# A nanobody at the edge of a DUF427 sheet

The very last residue of our target is an arginine, a long, positively charged side chain bordering a site built largely from uncharged β-strand residues. The target is a DUF427 domain-containing protein from leotiomyceta, and the binder is a 114-residue nanobody. Every structure and binding outcome here is a computed prediction, with no assay behind it.

Here is the target: MPHVTATFNGKVIAEAEKWEYVEGNIYFPPDSVDQSVLSKSRLTTSCPWKGMASYYNINVDGKEAQDAAWYYPEPLTDKAAPIKDHVAFCR

And the starting nanobody: QVQLQESGGGLVQAGGSLRLSCAASGSVLAGDPMGWYRQAPGKQREFVAISRDGKTDPAGSVKGRFTISRDNAKNTVYLQMNSLEPEDTAVYYCNVEVFIIHYWGQGTQVTVSA

Predicted complex (target, then binder):
């Protein structure tokens, strides 16, 4: 069965058989993400059609990546509604 | 996005050979690892072999019997499996790693009969 995972510092931090793909990024459903390795960042960014993105830092076994994931809690347009609360990871 | 298509699996007698292929659609760079994992019933998925940027790295359990090769022009990776044993029976999955994201194919069944 096709699926996608995200891995950080040797740990699988997200795994999904269904996801959204928008502008070259995999958006993981919120229930497919290991929330225990995420902490909220103060960073926000704005997209004209997706809305305001909020960011997470990732920490696994003492290794940290700042602003390494993002999500849209309040999508701005109906086109963006499918990615509400989905988590994408920075490159 | 990357999609993967494995092929080449099947039923083979012990001592035989098979060649698996995995074609990737989408943008995959020579530096993006492509490789093979396998999963036998009731066991965890295990690493088999990986190719990145002209280098290859087979798992110790298959070193000398399995050879991975890659055609970057076709975004295709191959696994030549020789001297197959019943313990090699598993679903073989192609994997592509783009940054932290791993794409996994549907898998191709390899069954090695005694």

Numbering runs sequentially along each chain, with no antibody scheme. Each trial changes the binder and is compared with the parent, meaning the best design so far.

At the start, the binder's CDR3 lies along a target strand, with I100, H102 and framework W104 pairing backbone to backbone with target T7, T5 and H3. Binder I100 rests against target F89, I101 against A6 and F28, and Y103 against V4 and I26. Binder F99 touches that arginine, R91, while Q1 reaches target W19 and Y21.

## Beside R91 and the threonines

Carrying S27V and F99G, the binder is predicted to bind better. Position 27, in CDR1, has no steady contact before or after. Glycine at 99 gives up the contact with target R91, while binder I101 picks up target I26. Perhaps a more flexible CDR3 settles more comfortably, but we can't divide the credit. Both changes enter the parent.

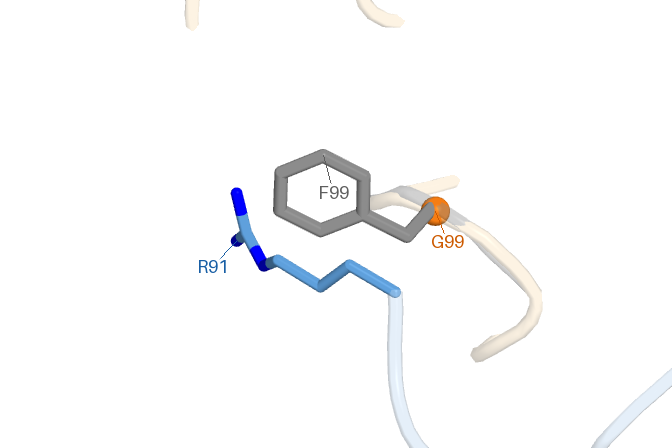
F99G beside target R91, with the old side chain gray, the new one orange and target residues blue. Dashes in these pictures mark polar contacts in a single prediction; the text goes by what most predictions agree on, which may be fewer bonds.

After D53G and H102D, the predicted affinity is lower. Position 53, in CDR2, stays off the interface. Aspartate at 102 keeps the backbone bond to target T5 and adds a hydrogen bond to T7, so the contacts don't explain the decline. We keep the parent.

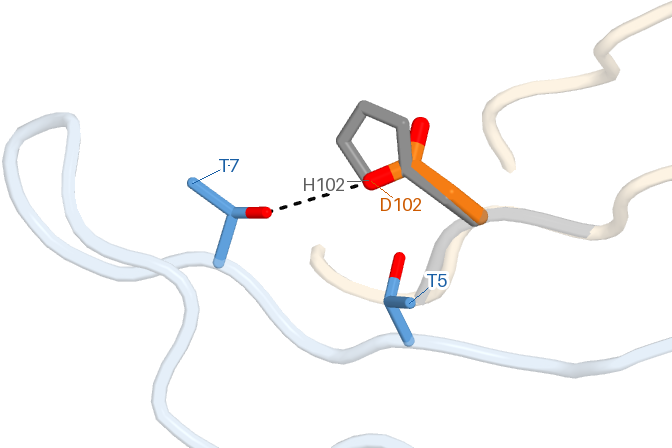
H102D with target T5 and T7.

Let's talk about V98I with H102S. Together they help predicted binding. Neither residue at 98 steadily touches the target, serine preserves the backbone bond to target T5, and binder I101 loses target I26. Serine may fit easily beside the threonines, or isoleucine may support the loop. We carry both forward.

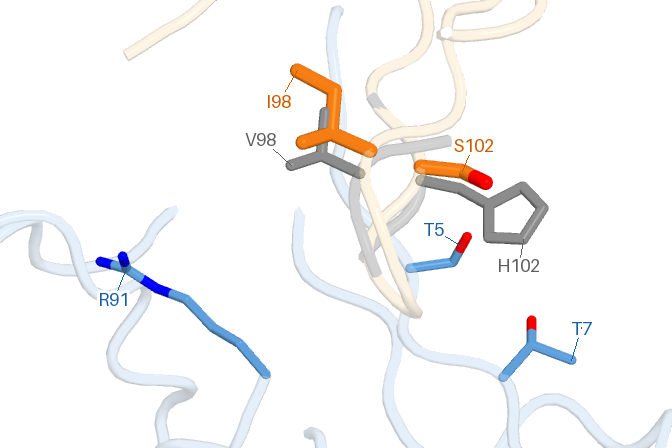
V98I and H102S with target T5, T7 and R91.

## CDR3 along the sheet

Carrying I101W, the binder is severely impaired in predicted binding. Isoleucine nestles against target A6 and F28, whereas the tryptophan variant can't be placed with confidence. The likely reading is that the indole is too bulky for this space, and the parent stands.

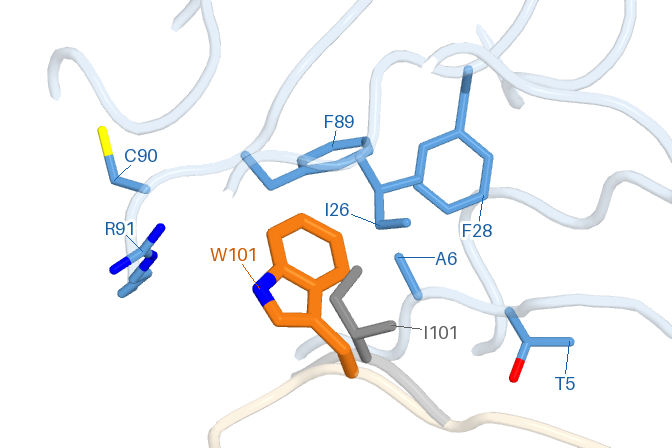
I101W laid onto the parent's pose, with target A6, I26, F28 and F89.

After I100K and I101T, the computed affinity is far lower. The isoleucines cover target F89, A6 and F28, and without them no reliable binding arrangement emerges. A charge and a hydroxyl plausibly suit this oily patch poorly, though either might be responsible. We drop both.

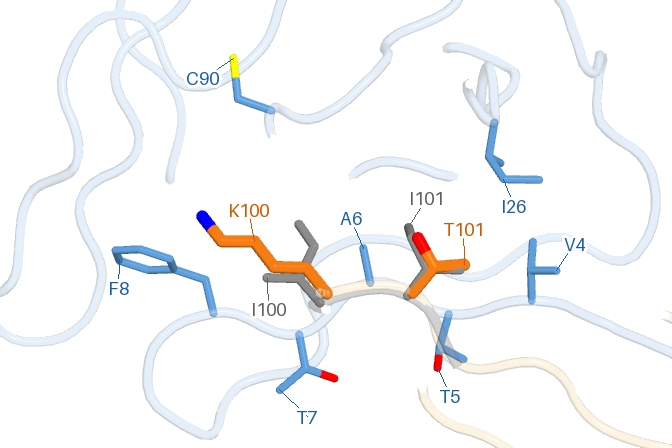
I100K and I101T laid onto the parent's pose, with target A6, T7 and I26.

Now take S102Y with Y103F. The pair hurts predicted binding. Tyrosine at 102 keeps the bond to target T5 and leans on T7, while phenylalanine still covers target V4 and I26. Binder Q1 and I100 also gain packing against target W19 and A6, respectively. Added contact is evidently no guarantee, and the parent stays.

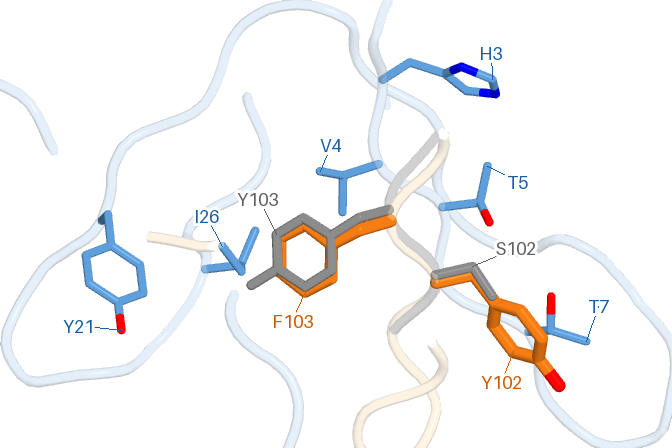
S102Y and Y103F with target V4, T5, T7 and I26.

With I100F, the binder is predicted to bind much less well. The parent's isoleucine pairs with target T7 and rests against F89, but the variant has no dependable pose. Phenylalanine is hydrophobic too, so I suspect its size or flat shape. We keep isoleucine.

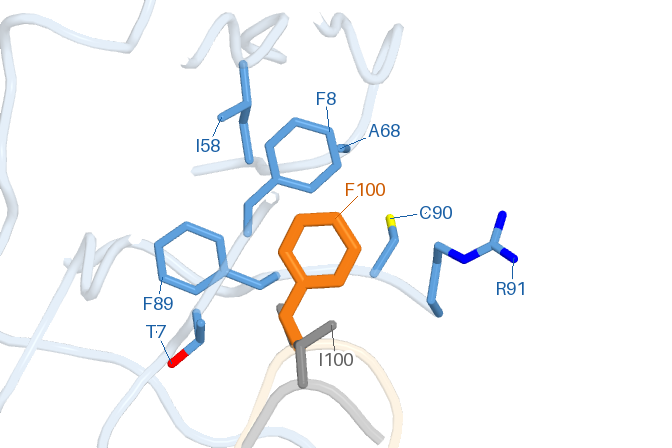
I100F with target T7, F8 and F89.

After I101H and Y103I, the modelled affinity is far lower. The parent uses these positions to cover target A6, F28, V4 and I26, and the variant's placement is too uncertain to read contacts from. This trial alone can't separate the two changes, and neither is kept.

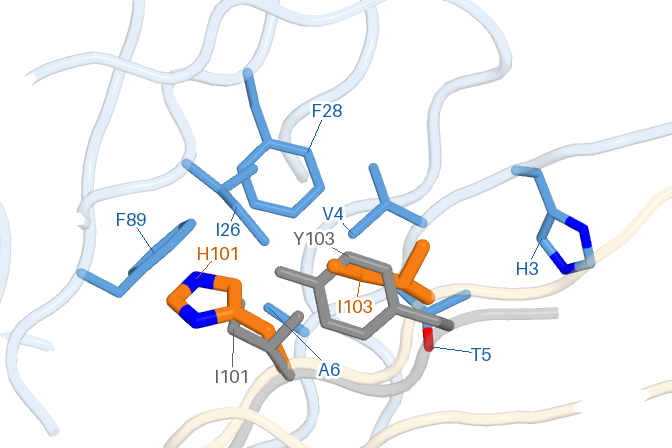
I101H and Y103I with target V4, A6, I26 and F28.

## Positions behind the interface

Let's turn to P33G, in CDR1. It helps predicted binding. Neither proline nor glycine steadily touches the target, so contacts offer no explanation. Releasing proline's backbone constraint may let the neighboring loops adjust. Glycine joins the parent.

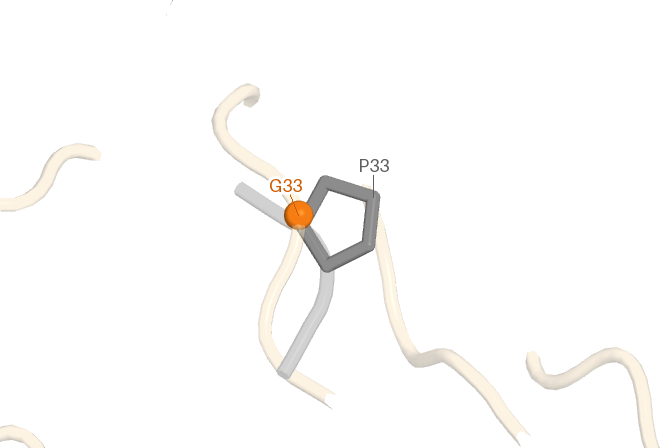
P33G, with no target residue close enough to be drawn.

Carrying I98L, the binder is weaker in predicted binding. Again, neither side chain makes a lasting target contact. Moving the branch one carbon outward might alter how CDR3 supports itself, but that is conjecture. Isoleucine stays.

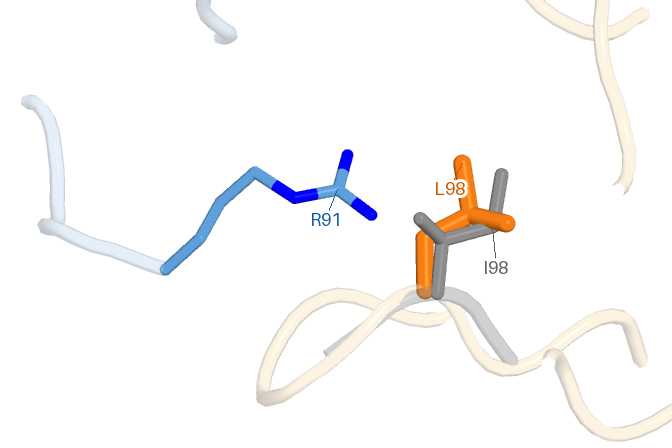
I98L with target R91.

## Facing F89

After I100L, the predicted affinity is far lower. Leucine retains both the backbone bond to target T7 and the contact with F89. Farther away, binder Q1 loses its hydrogen bond to target W19, and binder Q106 leaves target P2. Isoleucine branches at its β-carbon, which favors strand geometry, so leucine may seat the whole strand less well. We keep the parent.

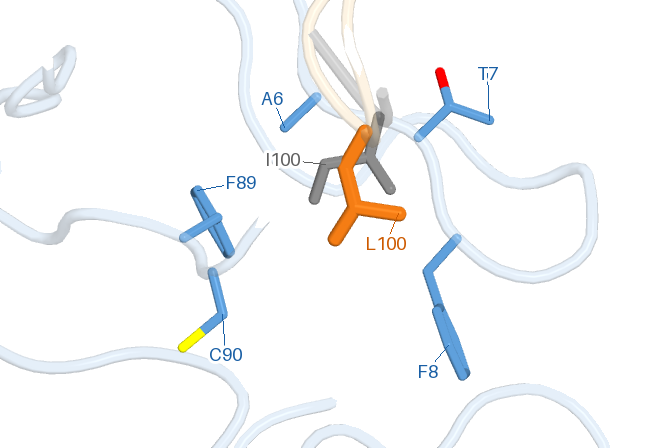
I100L with target A6, T7 and F89.

Consider I100S. It badly hurts predicted binding. The backbone bond to target T7 survives, but the small polar side chain no longer reaches F89, and binder Q106 again leaves target P2. Backbone pairing apparently needs a well-fitted hydrophobic side chain alongside it. The parent stands.

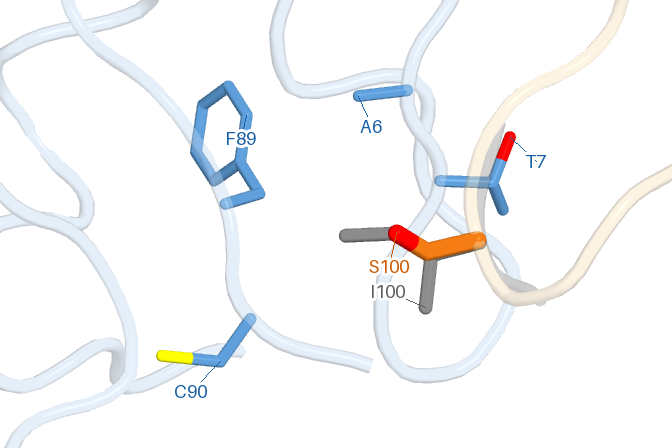
I100S with target A6, T7 and F89.

## Around Y21 and I26

Carrying Y103I alone, the binder is improved in predicted binding. Isoleucine keeps tyrosine's contacts with target V4 and I26 and adds P2, and the pose shifts. Binder Q1 gives up its hydrogen bond to target W19 and its packing against Y21. Instead, binder V2 meets both rings and V27 meets Y21, while binder I101 leaves target A6.

A compact, strand-favoring side chain may let these surfaces close together. The result also points to I101H as the likely problem in the earlier pair, although that parent still had P33. We adopt Y103I.

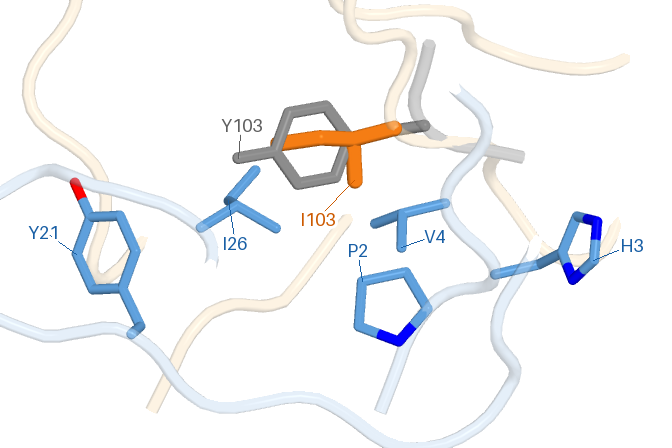
Y103I with target P2, V4, Y21 and I26.

After I98R, the computed affinity is far lower. In the shifted parent, binder I98 lies against target R91, which forms a salt bridge with binder D32. The new arginine instead hydrogen-bonds to the backbone of target G24. Binder I101 regains target A6, but the salt bridge disappears, plausibly disturbed by another positive charge nearby. We keep I98.

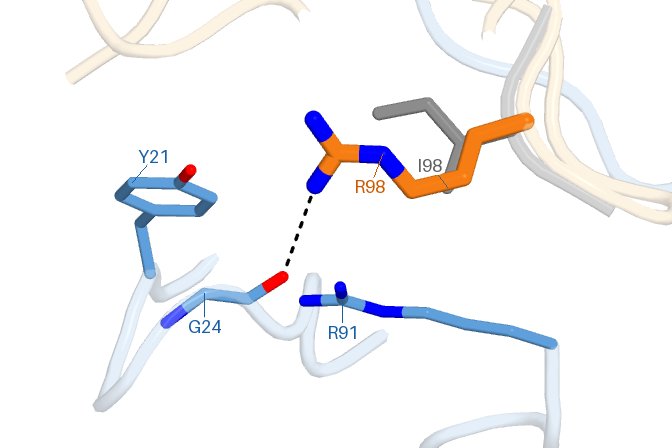
I98R with target Y21, G24 and R91.

Let's talk about V27L. It leaves predicted binding about the same. Leucine rests against target Y21 as valine does, and binder V2 adds a contact with target P2. This spot seems to accept either aliphatic side chain, and the parent keeps valine.

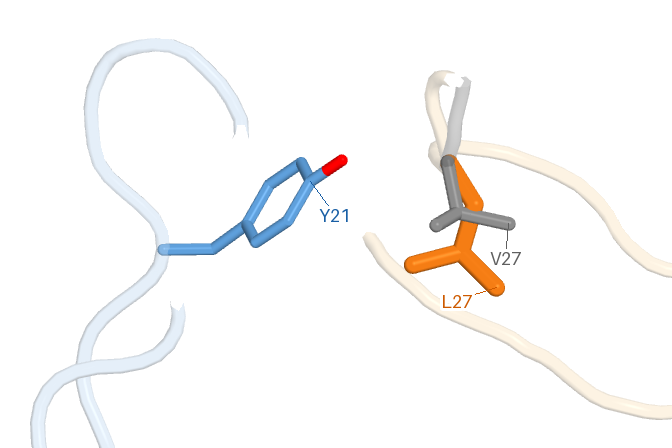
V27L with target Y21.

## Across the hydrophobic patch

With G26D and I101F, the binder is greatly impaired in predicted binding. Binder position 26 only grazes target Y21 either way. Phenylalanine keeps the parent's contacts with target I26, F28 and F89 and adds A6 and R91. Binder Q106 regains target P2, but binder V2, V27 and I103 lose W19, Y21 and P2, respectively. The ring may wedge the interface apart, consistent with I101W, although aspartate could contribute. We drop both.

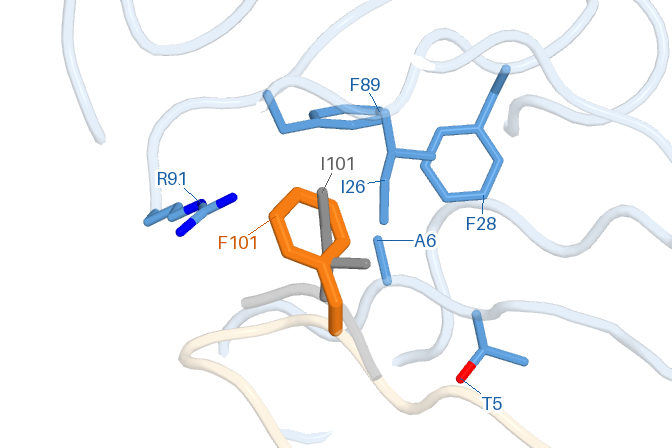
I101F with target A6, I26, F28, F89 and R91.

After I98W and I100V, the modelled affinity is far lower. Tryptophan extends beyond target R91 to Y21 and I26, while valine keeps target T7 and F89 but misses A6, which the parent's I100 now touches. Binder V27 loses target Y21, and the D32 salt bridge goes. Crowding at 98, underfilling at 100, or both could be responsible. The parent stays.

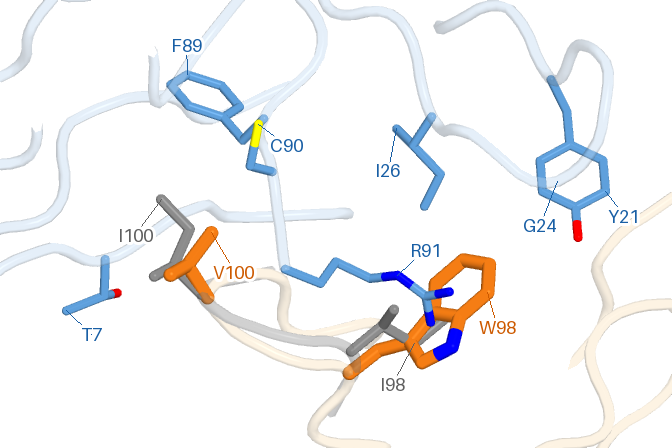
I98W and I100V with target T7, Y21, I26, F89 and R91.

Now consider I103R. It greatly hurts predicted binding. Arginine still lies against target V4 and I26 but loses P2. Binder V2 and V27 leave target W19 and Y21, with binder Q1 touching W19 instead. A long, charged side chain probably suits this nonpolar spot poorly, so we keep isoleucine.

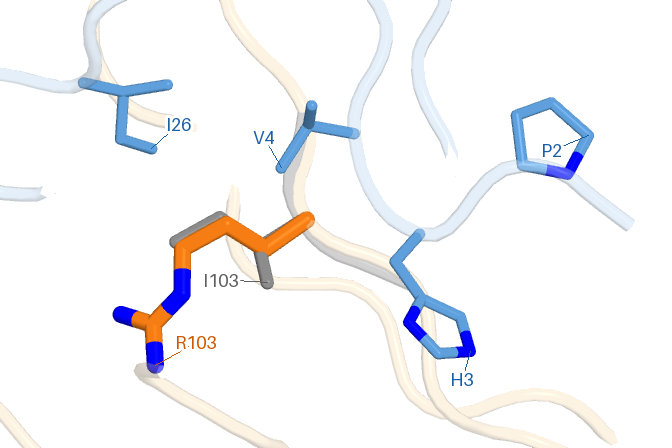
I103R with target P2, V4 and I26.

## The whole interface

The best design carries S27V, P33G, V98I, F99G, H102S and Y103I. It is predicted to bind far better than the start, and its interface is modelled with confidence.

Here is its sequence: QVQLQESGGGLVQAGGSLRLSCAASGVVLAGDGMGWYRQAPGKQREFVAISRDGKTDPAGSVKGRFTISRDNAKNTVYLQMNSLEPEDTAVYYCNVEIGIISIWGQGTQVTVSA

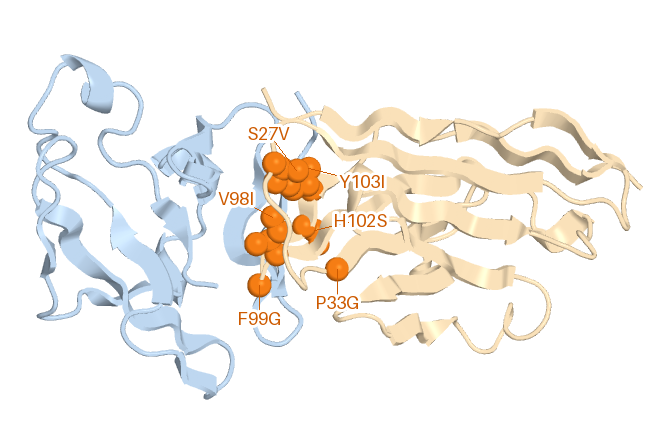
The final complex, with the target pale blue, the binder pale orange and side chains that differ from the start as orange spheres.

So what does this target want? The predictions favor a binder strand paired with target H3, T5 and T7 through W104, S102 and I100. Along it, they favor isoleucine at 100 against target A6 and F89, at 101 against I26, F28 and F89, and at 103 against P2, V4 and I26. Serine serves at 102, though it is never tested alone.

At one edge, the modelled interface covers target W19 and Y21 with binder V2 and V27, and leucine does about as well at 27. At the other, target R91 meets hydrophobic I98 and acidic D32. Away from direct contact, glycine is favored at binder position 33 and, less certainly, at 99.

The predictions argue against bulky rings or polar side chains at 100 and 101, arginine at 98 or 103, and even leucine at 98 or 100. Above all, they favor side chains whose shape fits the sheet, since extra contacts from a large residue can come with losses elsewhere.